The target is a gene transfer agent protein from Hyphomicrobiales.

Target sequence: MARDASIGPLSWADGKYTFRLGWGELALLQEATDCGPYFLLERLGGKHWRIGDISSTIRLALIGGGAEPAKALSLVEAYVESRPPMENVMLAYAIVSAGVQGAPDEPLKKPRARRRAKSSTVSQTESGASA

Starting binder: NLKEDQLEIIRYLILILKKLFKKALKLAKKFKKKKFDDVYKKVKKKFKKFKDFILYFMPFNGFSEEEIKEFEKEFKEVDDKLDKEYEKIKKESQ

This is the structural model for those sequences.
């Protein structure tokens, strides 16, 4: 069930979030990182990334996934910029990869395990309350 | 916790990479058989680099030795499926 570049909802930081780089977000990311999105993907995977590559990707993808800009900025400050960059490189790579190359065609869950994941909607409710 | 968050991210990365490799193999199907084999070798090399990338970051994200071995097993399953897809497409091409 692929969507046009969306990743999530997935557990991150203090809740569950959707990350999406649409064309508008990709254009802003290109400006913020001073490189094309595919080159950014190569940087992230090649371990010569800049810290701004990580933070801008996550911030803009949160916005593209539906977060309010002020909330996205707050999340990045609290969970990206105040923590070791290594904790969020894999997330940034996944976000740009999906934005450039398309989201996966198949879901993460297994049928049996997903019965318990029905309550993940409740977790989303709690993380959304701060808006 | 942090490990559960990172496991979901790793699972997404595996799925994205799997999609990418399938697309690359389908595109290579348009080439002659010889170029198809060359593309496959490049795809496998990139898949190994991706595995090494994940393995490098996993200890920094709180994964135990046992969890890393489980990832390697899951990665091997995906790698085996890529080999099967390669053989399938190879049989379908001239």
């Amino acid at each position: 069930m692929a969507r046009d570049a969306s990743i999530g909802p997935l557990s991150w930081a203090d809740g569950k979030y959707t990350f999406r780089l649409g064309w508008g977000e990709l254009a802003l990311l290109q400006e913020a990182t001073d490189c094309g999105p595919y080159f950014l993907l190569e940087r992230l995977g090649g371990k010569h990334w800049r810290i701004g590559d990580i933070s801008s990707t996550i911030r803009l993808a949160l916005i593209g996934g539906g977060a309010e800009p002020a909330k996205a900025l707050s999340l990045v400050e609290a969970y990206v910029e105040s923590r070791p960059p290594m904790e969020n490189v894999m997330l940034a790579y996944a976000i740009v990869s999906a934005g450039v190359q398309g989201a996966p065609d198949e879901p993460l869950k297994k049928p049996r395990a997903r019965r318990r994941a029905k309550s993940s909607t409740v977790s989303q409710t709690e993380s959304g309350a701060s808006a | 916790n942090l490990k559960e968050d990172q496991l979901e991210i790793i699972r997404y990365l595996i799925l994205i990479l799997k999609k990418l490799f399938k697309k690359a193999l389908k595109l290579a199907k348009k080439f002659k058989k010889k170029k198809f084999d060359d593309v496959y070798k490049k795809v496998k090399k990139k898949f190994k680099k991706f595995k090494d990338f994940i393995l490098y970051f996993m200890p920094f994200n709180g994964f135990s030795e046992e969890e890393i071995k489980e990832f390697e097993k899951e990665f091997k399953e995906v790698d085996d499926k890529l080999d099967k897809e390669y053989e399938k497409i190879k049989k379908e091409s001239q």

All structures and outcomes here are computed predictions, not measurements.

Q: Is a mutant with binder edits Q6→F and R11→Y predicted to bind better or worse than the incumbent, the best design so far?

A: Worse. The starting design remains the incumbent. Both edits put aromatic rings in place of polar side chains on the binder's first helix, but neither design docks reliably, so contacts cannot explain the drop.

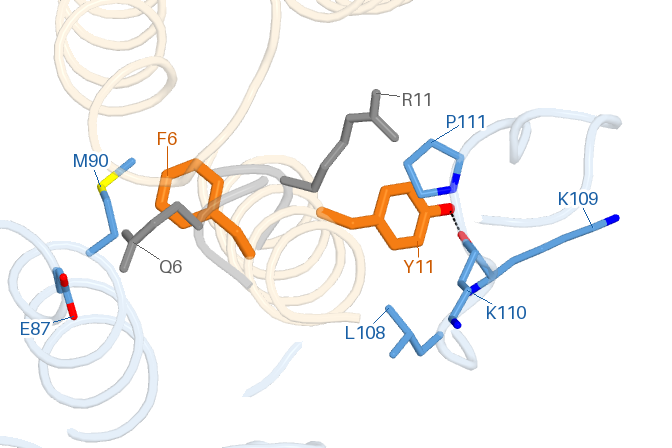
Binder edits Q6→F and R11→Y with target E87, M90 and L108 to P111, showing old side chains in gray, new ones in orange and target residues in blue. Here and below, any dashes link polar atoms that lie close in one sampled model; the text counts only contacts that most of the models share.

Q: Claim: the K18→Q mutant and the incumbent are predicted to bind about equally. True or false?

A: True. The edit removes a positive charge from the first helix, and the glutamine finds no lasting partner on the target.

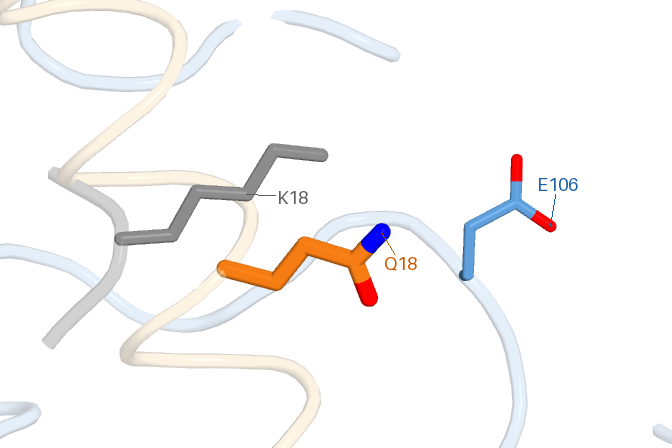
Binder edit K18→Q with target E106.

Q: Is R11→F predicted to be harmful or helpful?

A: Neither, apparently. The binder's placement is uncertain with either arginine or phenylalanine here, so there is no sign of a site for the ring.

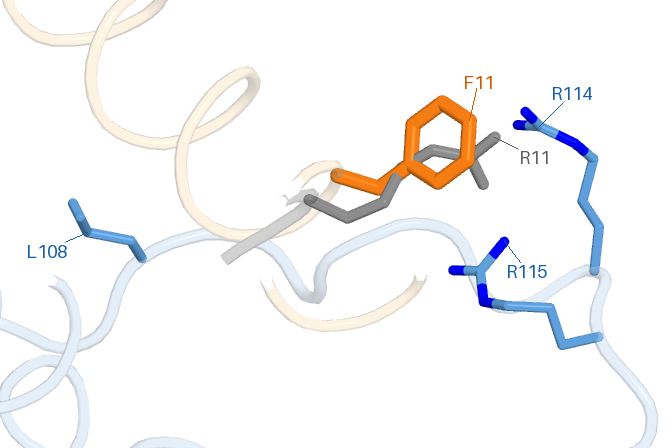
Binder edit R11→F with target L108, R114 and R115.

Q: Would Y12→W be expected to bind better or worse than the incumbent?

A: Neither; about the same. The tryptophan, on the first helix, rests against target I7, G8 and P104, whereas the tyrosine's position was unresolved. A broad ring suits these nonpolar neighbours, yet the edit earns no advantage and is not kept.

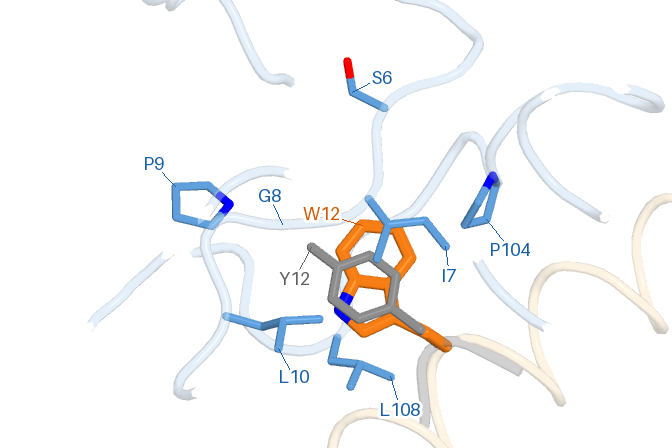
Binder edit Y12→W with target S6 to L10, P104 and L108.

Q: Claim: R11→I with N61→R leaves predicted binding about equal. True or false?

A: False; the mutant fares worse. The pair moves a positive charge from the first helix to the second. With no dependable docking before or after, the cause is unclear.

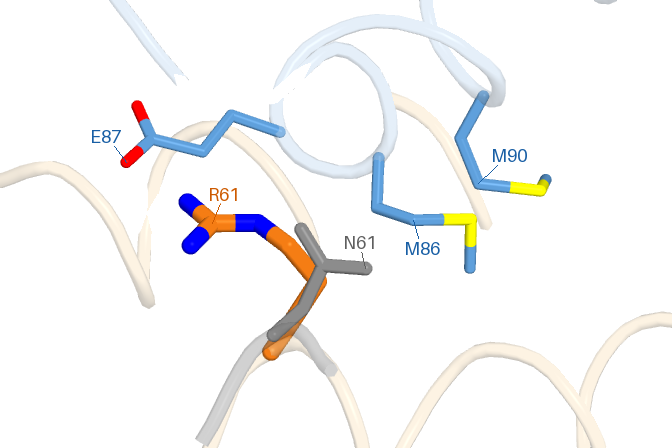
Binder edit N61→R with target M86, E87 and M90.

Q: Does the prediction make I54→V harmful or helpful?

A: Neither, it seems. The edit trims a carbon from a side chain on the second helix, and the valine makes no consistent contact with the target.

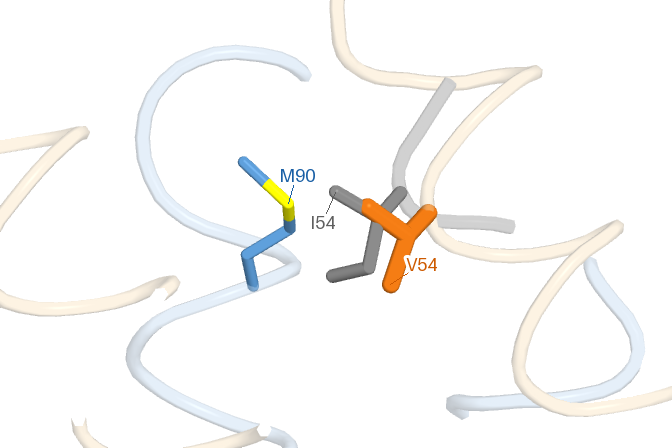
Binder edit I54→V with target M90.

Q: With D5→Y and I16→M, is the mutant predicted to bind better or worse than the incumbent?

A: Better, and it becomes the incumbent, carrying both edits forward. Where the docking was uncertain, the first helix now has defined contacts. Binder Y5 lies against target W12 and L91 and hydrogen bonds to target N88, while binder M16 settles on target S97 and A98.

Tyrosine offers nonpolar surface that aspartate lacks, and flexible methionine can drape over small side chains. These contacts may together hold the helix in place, though neither edit can be credited alone.

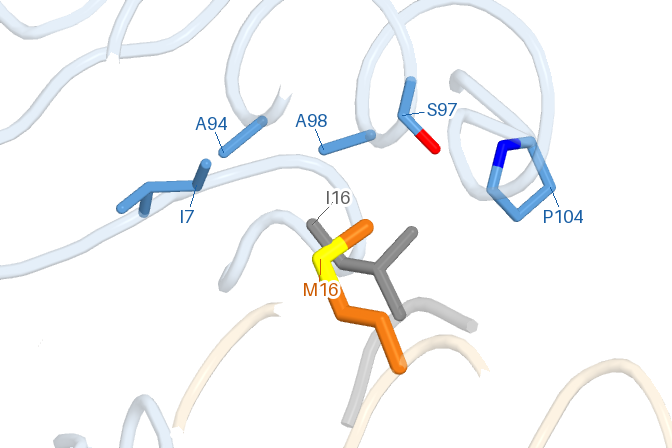
Binder edit I16→M with target I7, A94, S97, A98 and P104.

Q: Claim: the L15→R mutant is modelled to bind about as well as the incumbent. True or false?

A: True. The leucine, on the first helix, had no regular partner, and the arginine only grazes target P104. Binder I54 also gains contact with target M90, without net benefit. Position 15 seems peripheral enough to accept a charge.

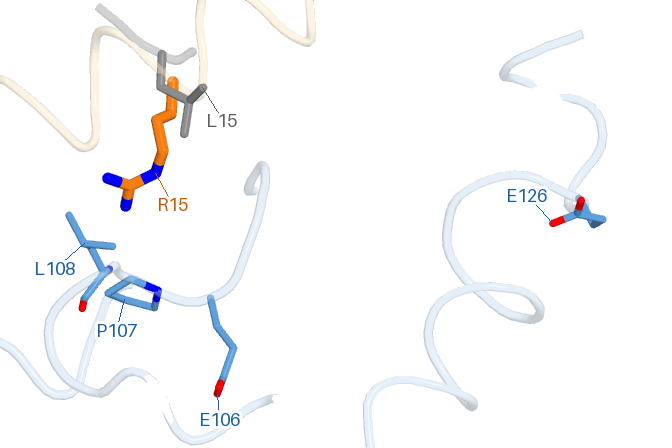
Binder edit L15→R with target E106, P107, L108 and E126.

Q: Are Y5→Q and F57→Y together predicted to be harmful or helpful?

A: Helpful, apparently, and by a large margin. Both edits pass into the new incumbent. On the second helix, binder Y57 keeps the phenylalanine's contacts with target M86, V89 and M90 and adds a hydrogen bond to target W49. Tyrosine suits such a site, with a ring for the hydrophobic patch and a hydroxyl for its edge.

Binder Q5 gives up the tyrosine's contact with target L91 and its bond to N88. It stays against target W12, meets S11 and hydrogen bonds to the backbone of A13. The binder also shifts, its Q6 leaving target M90 and its I9 leaving target L10. The new hydrogen bonds plausibly drive the gain, but each edit's share is unknown.

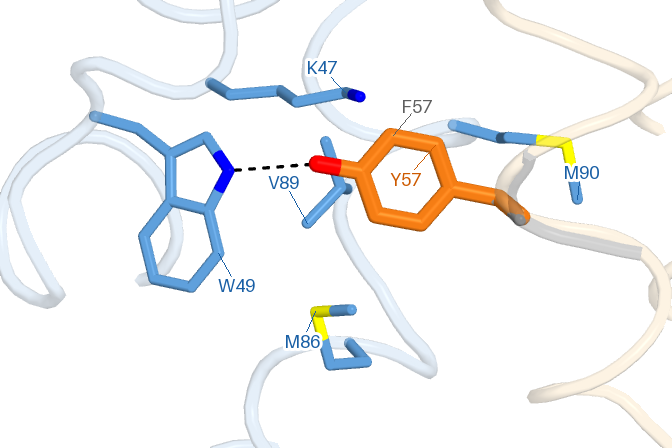
Binder edit F57→Y with target K47, W49, M86, V89 and M90, the old binder overlaid on the new pose.

Q: Would K3→R with Y12→N be predicted to bind better or worse than the incumbent?

A: Neither; about the same. Binder position 3 engages the target with neither side chain. Binder Y12 lay against target I7 and P104, while the smaller asparagine merely brushes I7. The binder moves, returning its Q6 to target M90. A ring at position 12 therefore looks dispensable.

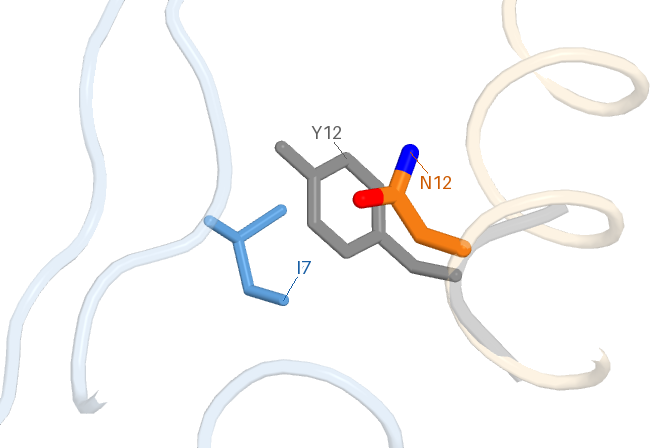
Binder edit Y12→N with target I7, the old binder overlaid on the new pose.

Q: Claim: a mutant with I9→M and K81→L matches the incumbent in predicted binding. True or false?

A: False; it does worse. On the first helix, methionine touches target M90 and L91 just as isoleucine did. Position 81, on the third helix, has no steady partner either way. The stiffer, branched isoleucine may fit better, but the contacts do not show this or separate the edits.

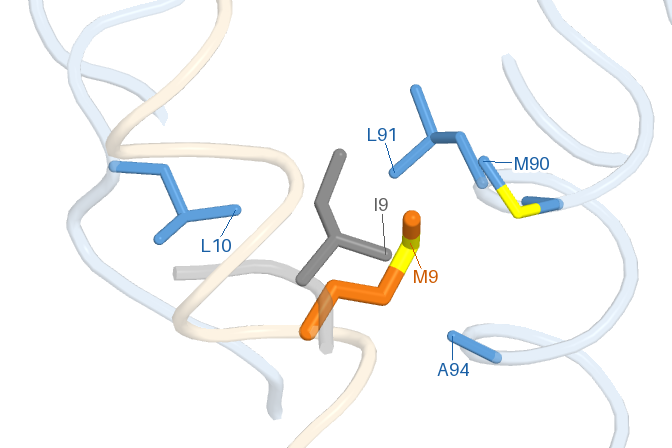
Binder edit I9→M with target L10, M90, L91 and A94.

Q: Is E67→I expected to harm or help?

A: It appears to harm. Neither the glutamate nor the isoleucine, on the third helix, holds on to the target, although the binder's placement changes. Direct contacts do not account for the loss.

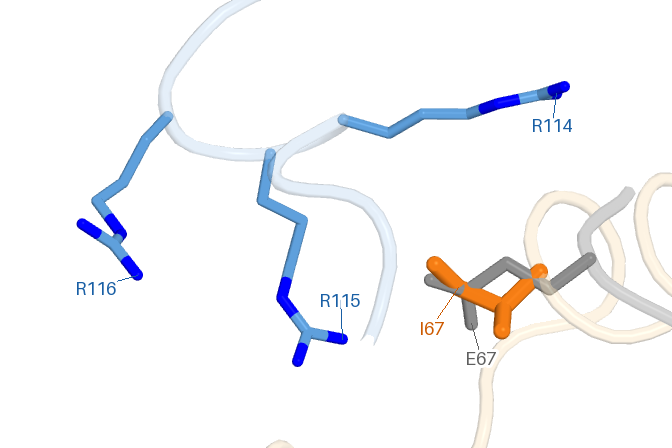
Binder edit E67→I with target R114, R115 and R116.

Q: Do Y57→Q and F71→Y give better or worse predicted binding than the incumbent's?

A: Worse. Binder Q57 still reaches target V89 and M90 but loses the contact with M86 and the hydrogen bond to W49. Position 71, on the third helix, stays out of the interface. As the binder shifts, its Q6 meets target M90 and its Q5 loses the bond to the target A13 backbone.

The likely lesson is that a polar tip cannot replace tyrosine's ring and reach, though F71→Y may also contribute.

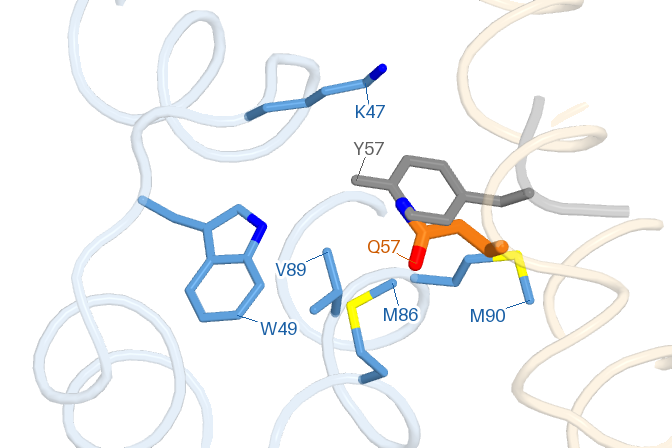
Binder edit Y57→Q with target K47, W49, M86, V89 and M90.

Q: Claim: the L13→Y mutant and the incumbent are computed to bind about equally. True or false?

A: False; the mutant is worse. Binder L13, on the first helix, nestles against target M90, Y93 and A94. Tyrosine keeps the contacts with Y93 and A94 and hydrogen bonds to the backbone of M90 and A94, but no longer packs against M90. The binder moves, so that its I10 leaves target M90 and its Q6 arrives there.

The ring is probably too bulky for this spot, and the added hydrogen bonds do not make up for the altered fit.

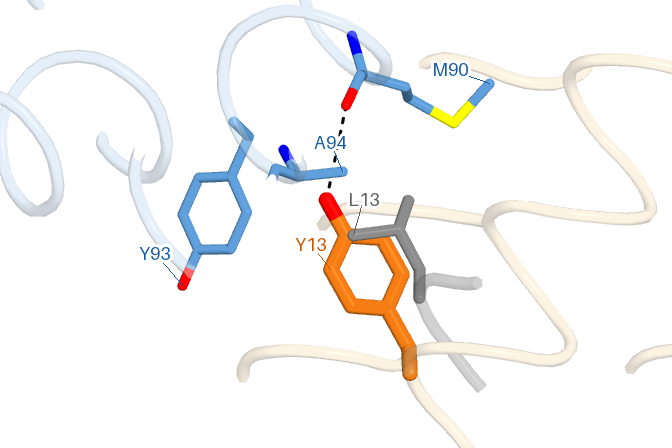
Binder edit L13→Y with target M90, Y93 and A94.

Q: In the prediction, are I14→K and K19→D harmful or helpful?

A: Neither, apparently. Both lie on the first helix, where position 14 has no lasting partner before or after. Binder K19 skimmed target Q101, G102 and A103; the aspartate rests on target P104 but comes close to the like-charged D105. The binder shifts, and its L15 meets target L108. Added packing and repulsion may cancel, or both may matter little at this edge.

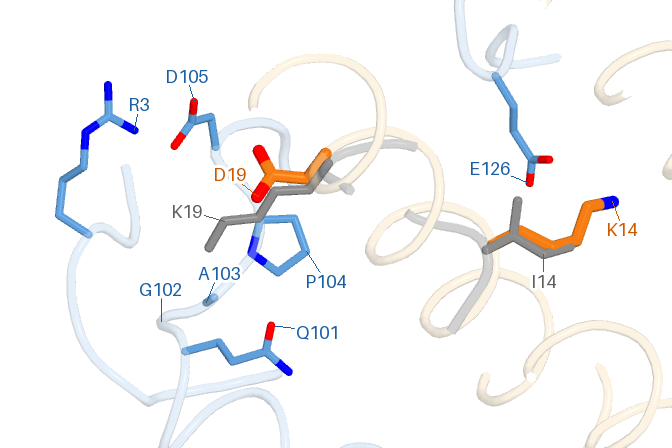
Binder edits I14→K and K19→D with target R3, Q101 to D105 and E126.

Q: Is the mutant with L13→P and E77→H expected to bind better or worse than the incumbent?

A: Far worse. Proline keeps only target A94 among the leucine's partners, losing M90 and Y93. Position 77, on the third helix, has no stable target contact in either design. The binder shifts, and although its I54 reaches target M90, its Q6 loses a hydrogen bond to the backbone of target E87.

Proline is the likelier cause, though it is not tested alone. It fills less of the site and lacks the backbone NH that a regular helix needs. Together with the tyrosine result, this suggests that position 13 depends on a close fit.

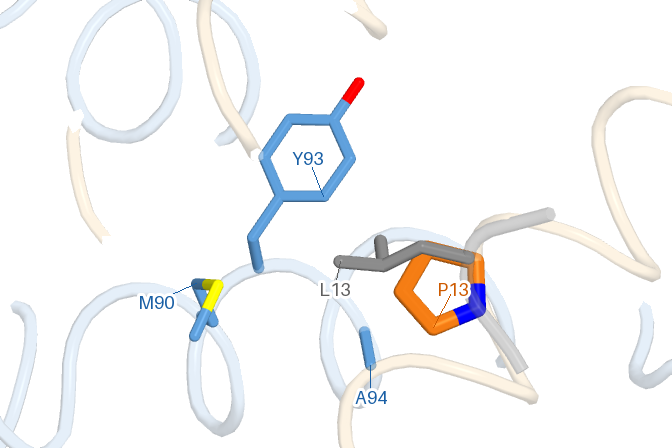
Binder edit L13→P with target M90, Y93 and A94.

Q: Claim: R11→Y on its own leaves the incumbent's predicted binding about unchanged. True or false?

A: True. Neither side chain engages the target consistently, and a new contact between binder L20 and target Q101 brings no clear gain. This casts suspicion on Q6→F for the first mutant's decline, although that was a different background.

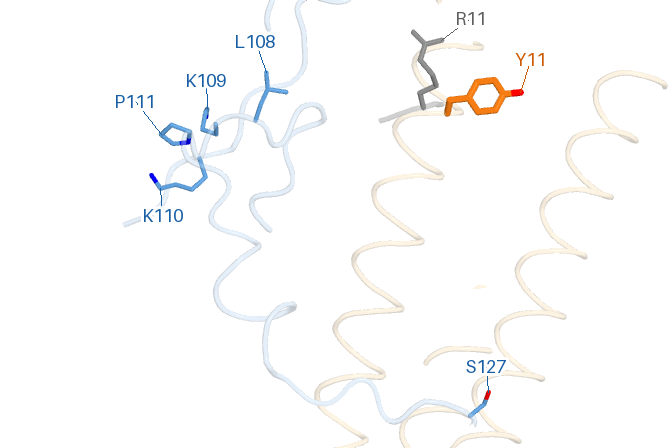
Binder edit R11→Y with target L108 to P111 and S127.

Q: Is F21→I predicted to be harmful or helpful?

A: Helpful, apparently, and the mutant becomes the incumbent. Neither side chain at this first-helix position has a steady target contact. The binder shifts and its Y12 loses target P104, which does not explain a gain. The smaller side chain may change how the binder's own helices pack.

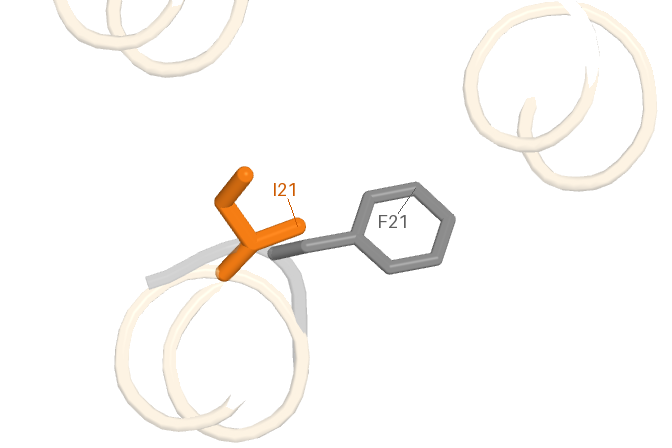
Binder edit F21→I, with no target residue near enough to be drawn.

That mutant is the best design overall. It differs from the start by D5→Q, I16→M, F21→I and F57→Y, docks confidently and is predicted to bind far better.

Final binder: NLKEQQLEIIRYLILMLKKLIKKALKLAKKFKKKKFDDVYKKVKKKFKKFKDFILYYMPFNGFSEEEIKEFEKEFKEVDDKLDKEYEKIKKESQ

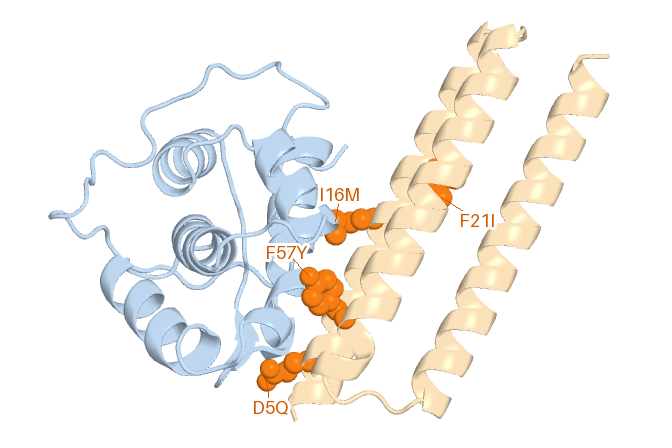
The final complex, with the target pale blue, the binder pale orange and side chains that differ from the start as orange spheres.

The predictions favor covering the target's helical surface from M86 to A94 with hydrophobic side chains from two binder helices. On the first, I9, I10 and L13 converge on target M90, and position 13 prefers leucine to the alternatives tried. On the second, F50, F53, Y56, Y57 and F60 form an aromatic face across target G45, K47, M86, V89, M90 and Y93, with binder N61 against target E87.

Around this patch, the favored design places well-aimed hydrogen bonds: binder Y57 to target W49, and binder Q5, Q6 and E8 to the backbone of target A13, E87 and S11, respectively. Binder Y12 touches target I7 but appears replaceable, and binder L20 touches target Q101. Isoleucine is favored over phenylalanine at position 21, apparently indirectly. M16 comes from an improving pair but has no steady contact in the final complex.

The predictions argue against a bulky ring or proline at binder position 13, against giving up the tyrosine at 57, and against isoleucine at 67. More tentatively, they discourage phenylalanine at 6 and methionine at 9. Extra contacts at the fringe bring little, and extra hydrogen bonds seem to pay only when the hydrophobic fit around target M90 is preserved.